# Nanobody variants against ribosome-binding factor A

A phenylalanine in the loop between a helix and a strand marked the site on ribosome-binding factor A where this nanobody laid its CDR3. All structures and binding effects described here were computed, and none was measured in the laboratory.

Target sequence: MTYQRYQRVSSLILAELNRILLKQLEFPAALVTMTSVEVQKDLDFAVVKVSVIPDSKEAEALKILRANRRQLQHLLLKKLNIKPMPEIRFEIDKGLAKAAEVEKVFIDIEKKEDAG

Starting nanobody: EVQLVESGGGVVQPGGSLRLSCAASGFTSRYTVMYWYRQAAGIERELIASITTGGTTYYVDSVKGRFTISRDNSENTMYLQMNSLRAEDTGLYYCAKLEFYPRSSSTSLIGITYWGQGTLVTVSS

This is the structural model for those sequences.
């Protein structure tokens, strides 16, 4: 273990997915945060937990991520030397405390963009 | 990348005080939220306080009135003043920072959370 390898792989995938999202994807009217990666069963799958603000944009954000899953998978494989590379899957993460604080900041950013 | 370093943990008697610091380095977006979490042995890490770039604060009930969060944006440093410490305040205290990164569409944001390593606070007689 595989358990320590598990955690290392999860950290590498999360870090690289964050870099790819900053360059490749947009989520209209939403704040999207990948909060964790959980690698499963001998590196078969990696479940990516995703926080989406506001909640009303969760389904749209998942649709965007899933529509781009193969490209994201390809970019991960190209950058990381992990063999075998786990197949990534996306799930919504619902954290109560983060939603309240993050939503306030998101609203302030929207107001600023409207004024400008 | 953003890096967070906590300091100020130690051993104090009940009723004592400690001041924790969290120094952040690396890229910092205009809009962030910084957090203090704590983790006691055998339980999940819990949020105890947060502060926005604009200075809006939040505290959980168990620390309200005893703990004060503050930040110095010019030095990228957050503080937690802990007064009237109790044995149940013992734990590993983590700093966390949520950075917001705008995408080319001004309505799209990517959030990234960074964590420190933690600083130990022990309250015992």

Numbering is sequential along each chain and follows no antibody scheme. Each step mutated the current lead, the best design up to that point.

## CDR3 and CDR1 around the target's strand

Step 1 combined T107I and I110E in CDR3, and predicted affinity fell far below that of the starting design. The binder's Thr107 had hydrogen-bonded to the backbone of target Ala29 and Ala30, while its Ile110 had rested against target Leu21, Leu22 and Phe27. The variant could not be placed reliably. A carboxylate in that greasy patch would probably be costly, as might losing the threonine hydroxyl, but the effects were not separated.

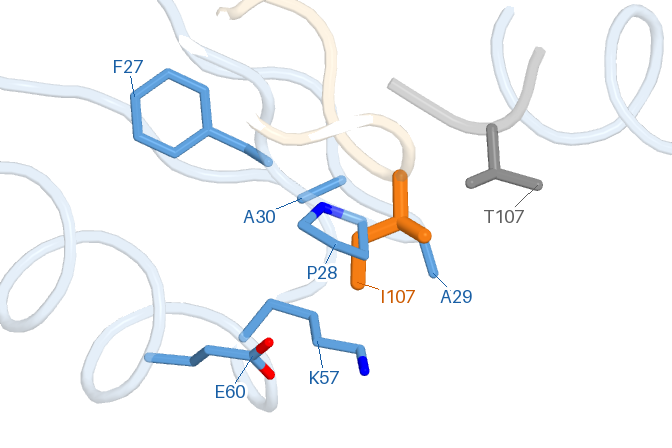
T107I overlaid on the earlier pose near target Phe27, Pro28, Ala29 and Ala30, with the old side chain gray, the new one orange and target residues blue. In every panel, a dashed line is a polar contact in that particular model; only those that persist from model to model count as bonds in the text.

In step 2, with I110L in place, modelled binding was weaker than for the current lead. Leucine still reached target Leu21 and Leu22 but missed Phe27, and binder Arg103 and Thr107 each lost a hydrogen bond. The patch seemed sensitive to where the side chain branched.

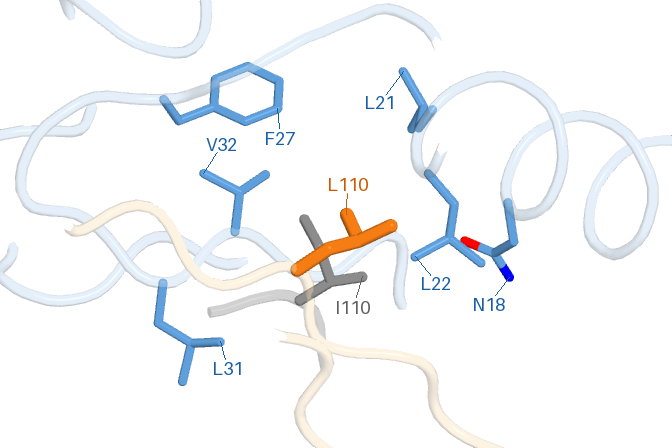
I110L beside target Leu21, Leu22 and Phe27.

Step 3 made Y31N in CDR1, and the variant was predicted to bind about as favorably as the current lead. Tyrosine had touched target Val105, Ile109 and Lys112, hydrogen-bonding to the lysine; asparagine kept only Ile109. The ring's contacts apparently added little in this pose, and the mutation was not kept.

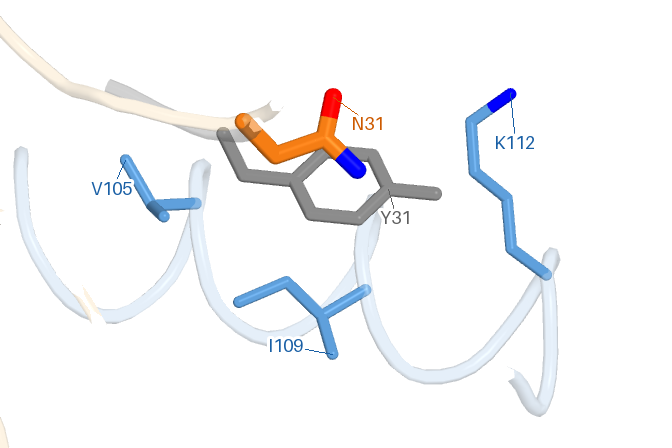
Y31N with target Val105, Ile109 and Lys112.

For the binder carrying F100K and G111I in CDR3, step 4, predicted association was strongly disfavored relative to the current lead. Binder Phe100 had lain against target Leu31 and Val105, and binder Gly111 had paired with the backbone of target Val32. No dependable complex emerged. Either a charge among hydrophobic neighbors or bulk at the strand pairing could have been responsible.

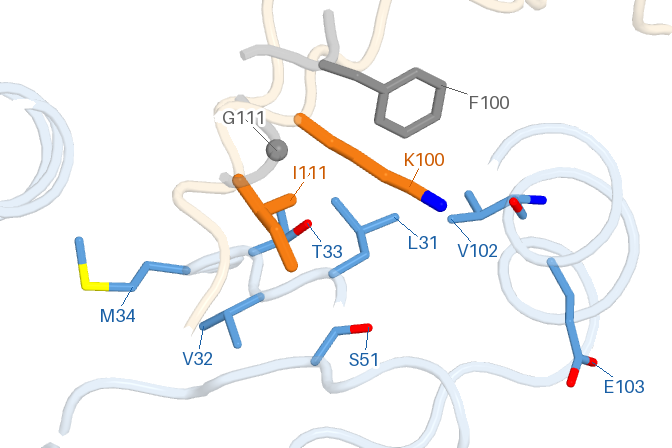
G111I and F100K overlaid on the earlier pose, near target Leu31, Val32, Thr33 and Val102.

Step 5, F100I alone, raised predicted affinity and gave a new lead. Isoleucine retained target Leu31 and Val105 and added target Ile109, which the binder's Leu109 stopped touching. An aromatic ring seemed unnecessary here, and a branched aliphatic group may have fitted better between strand and helix.

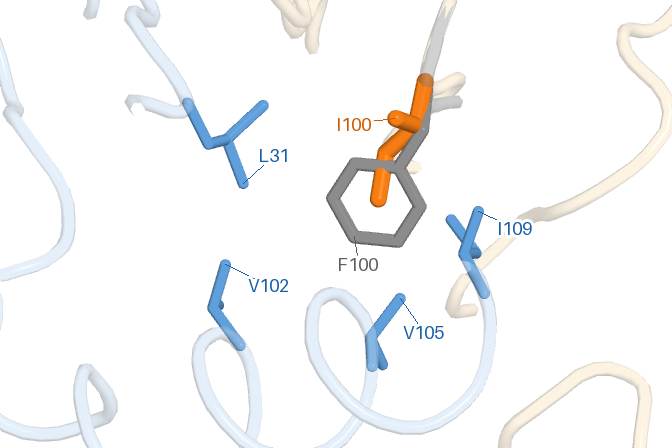
F100I among target Leu31, Val102, Val105 and Ile109.

## CDR2 and the tip of CDR3

With G54R in CDR2 and S105N in CDR3, step 6, computed binding was stronger than for the current lead, and both were carried forward. Where glycine had made no lasting contact, binder Arg54 leaned on target Phe106 in the C-terminal helix. Binder positions 104 and 105 lost their hydrogen bonds to target Glu26, binder Thr107 lost its bond to target Ala30, and the nanobody shifted. Arginine plausibly suited this aromatic, glutamate-rich stretch of helix, although neither mutation was tested alone.

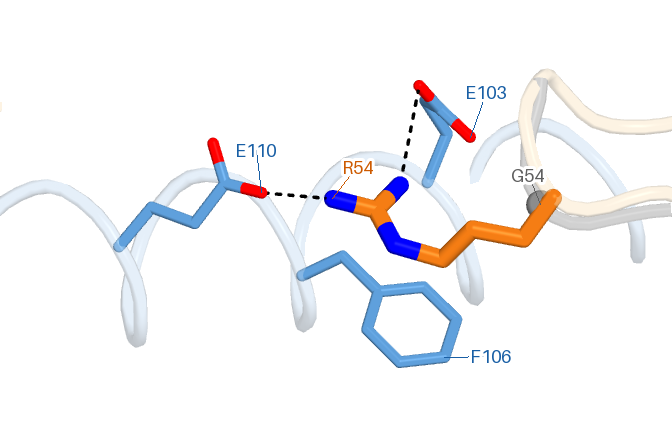
G54R near target Glu103, Phe106 and Glu110, with the old binder overlaid on the new pose.

In step 7, the CDR3 variant T107S was predicted to bind less favorably than the current lead. Serine kept threonine's hydrogen bond to the backbone of target Ala29 and added main-chain bonds to Ala29 and Ala30. The pose moved, and binder Ser104 regained target Glu26. These gains did not explain the decline; perhaps threonine's methyl group had helped shape the loop.

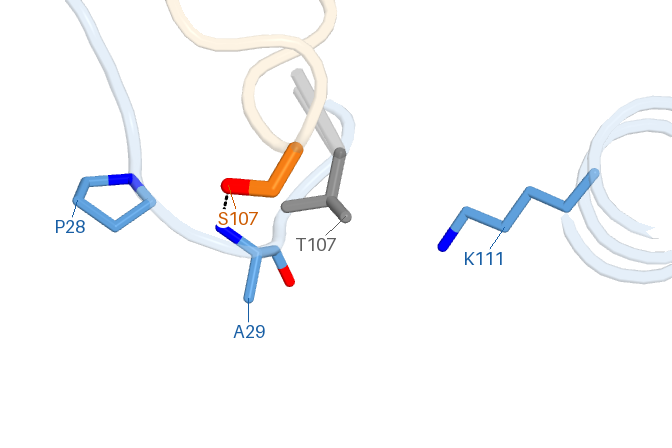
T107S beside target Pro28, Ala29 and Lys111.

Step 8 paired T107S with Y58F in CDR2, and modelled association was disfavored relative to the current lead. Without its hydroxyl, the ring moved from target Lys98 to Val102, while binder Leu47 picked up Lys98. Serine bonded as before, and binder Ser104 and Asn105 engaged target Glu26. Since T107S had been unfavorable alone, the loss could not be pinned on Y58F.

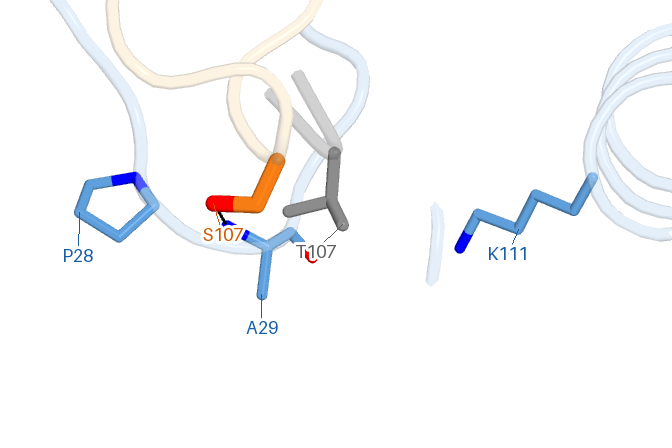
T107S in the double mutant, with target Pro28, Ala29 and Lys111.

## The strand pairing and its flanks

Step 9 introduced L98T and G111H in CDR3, which sharply lowered predicted affinity against the current lead. Binder Leu98 had only grazed target Thr33, Leu96 and Ala100, whereas binder Gly111 had bonded to target Val32. The variant had no trustworthy placement. Histidine crowding the paired backbones was a likely cause, though L98T may have contributed.

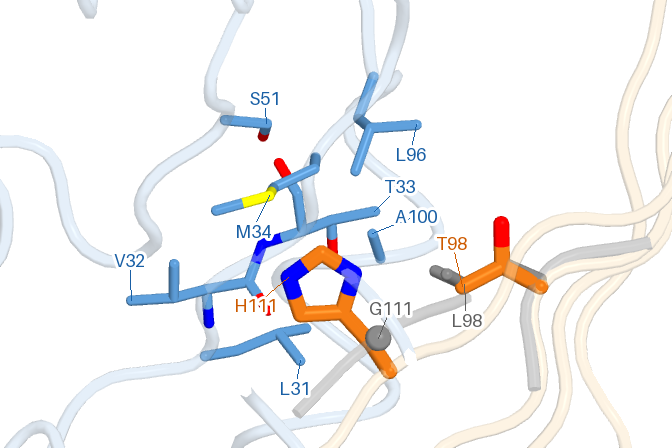
G111H and L98T overlaid on the earlier pose, near target Val32, Thr33, Leu96 and Ala100.

With L109W in CDR3, step 10, binding was predicted to be weaker than for the current lead. Leucine had contacted target Leu31, Lys104 and Ile107. Tryptophan preserved Leu31 and the backbone bonds to target Ala30 and Val32, but met the helix at Phe106, Ile109 and Glu113 instead. The nanobody moved, gaining contacts with target Glu101 while its Tyr58 left target Lys98. The indole may have been too large for the previous arrangement.

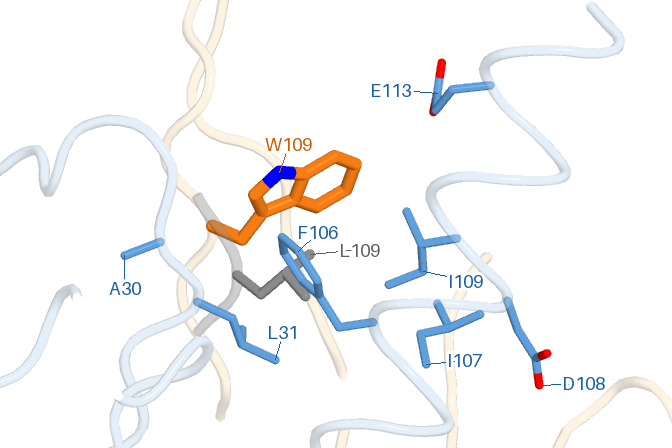
L109W among target Ala30, Leu31, Phe106, Ile109 and Glu113.

Step 11 repeated I110L on the current lead, and the variant was predicted to bind less favorably. Contact with target Phe27 again disappeared while Leu21 and Leu22 remained. In the altered pose, binder Gly111 gained a backbone bond to target Met34, and binder Tyr58 lost target Lys98. The same result in two backgrounds suggested that reaching Phe27 mattered.

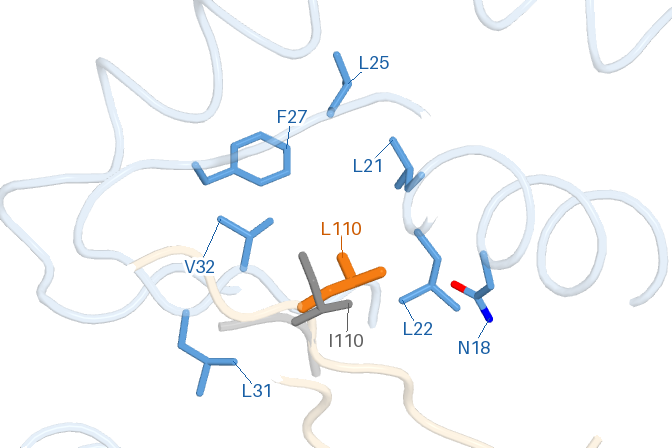
I110L with target Leu21, Leu22, Leu25 and Phe27.

For the binder carrying T113L near the end of CDR3, step 12, computed association was favored over the current lead, and the mutation was kept. Threonine had merely brushed target Thr33 and Leu96; leucine settled against Thr35 and Leu96. The longer, nonpolar side chain probably filled space between the strand and the loop preceding the C-terminal helix.

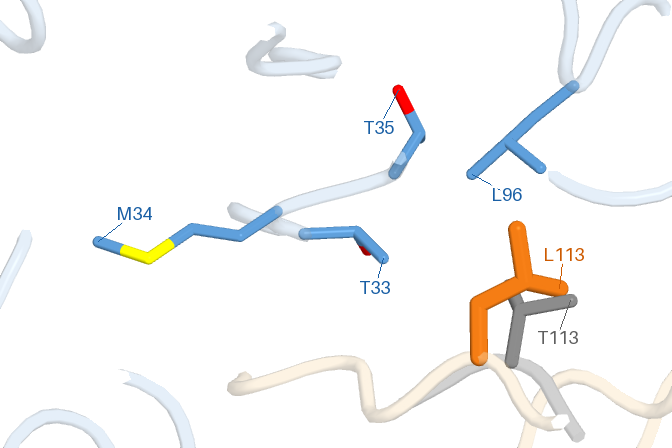
T113L near target Thr33, Thr35 and Leu96.

## The C-terminal helix and the adjoining strand

Step 13, T52S in CDR2, lowered predicted affinity relative to the current lead. Threonine had sat against target Ala99, but serine made no persistent contact. As the pose changed, binder Val33 also left Ala99, and binder Arg30 and Tyr31 lost their salt bridge and hydrogen bond to target Glu110. One methyl group apparently helped seat both CDR1 and CDR2 on the helix.

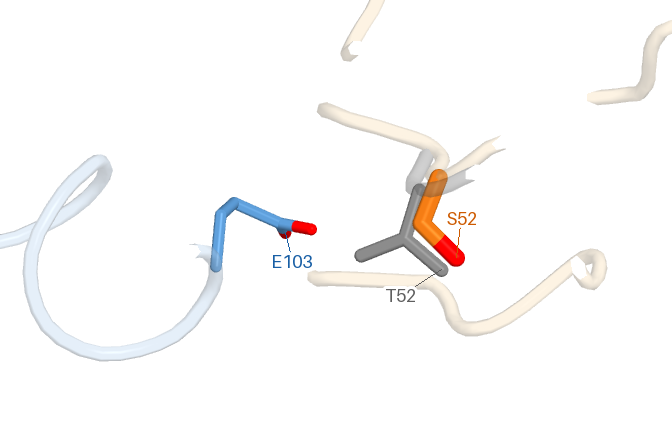
T52S near target Glu103, with the old binder overlaid on the new pose.

With Y101R and L109V in CDR3, step 14, modelled binding was far weaker than for the current lead. Arginine touched target Leu22 as tyrosine had. Valine retained target Leu31 but lost Lys104, Ile107 and the backbone bonds to Ala30 and Val32. The nanobody shifted, and CDR1 let go of target Ile107 and Glu110. Disrupted strand pairing was a plausible explanation, but neither mutation could be blamed individually.

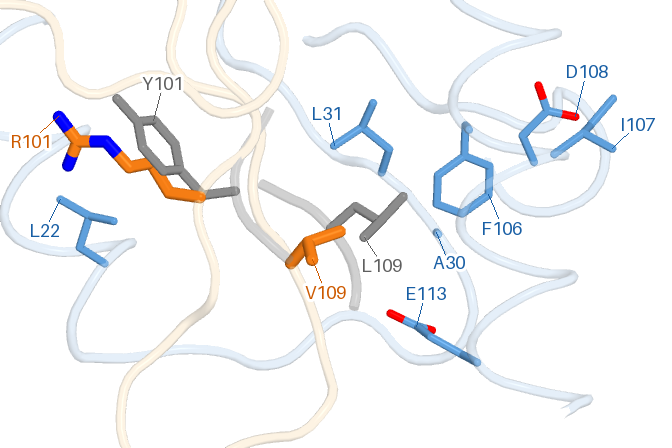
L109V and Y101R with target Leu22, Ala30, Leu31 and Ile107.

In step 15, the G111L variant was computed to bind far less favorably than the current lead. Glycine had paired with target Val32, whereas leucine left no credible binding mode. This single mutation isolated the position and agreed with the isoleucine and histidine variants: there was probably no room for a bulky side chain.

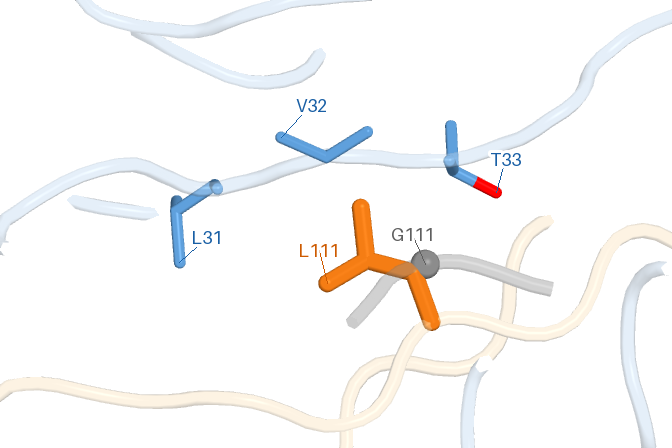
G111L beside target Leu31, Val32 and Thr33.

## The interface as a whole

The best design was the lead from step 12, carrying G54R, F100I, S105N and T113L. It was predicted to bind far better than the start, with a confidently modelled interface.

Final sequence: EVQLVESGGGVVQPGGSLRLSCAASGFTSRYTVMYWYRQAAGIERELIASITTRGTTYYVDSVKGRFTISRDNSENTMYLQMNSLRAEDTGLYYCAKLEIYPRSNSTSLIGILYWGQGTLVTVSS

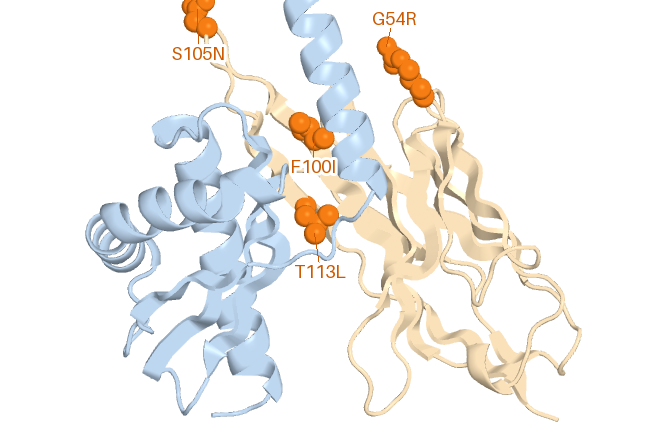
The final complex, with the target pale blue, the binder pale orange and the side chains changed by G54R, F100I, S105N and T113L as orange spheres.

The predictions favored a CDR3 that paired with the target's strand through binder Leu109 and Gly111, with threonine at binder position 107. Hydrophobic shape mattered on either side: binder Ile110 against target Leu21, Leu22 and Phe27, binder Ile100 against target Leu31, and binder Leu113 against target Thr35 and Leu96. Along the helix, the preferred model placed binder Thr52 on target Ala99, with binder Arg30 and Arg54 forming salt bridges to target Glu110. In the binder, the predictions argued against bulk at 111, tryptophan at 109, leucine at 110 and serine at 52 or 107, and, less certainly because they were tested only in double mutants, against charges at 100, 101 or 110 and valine at 109.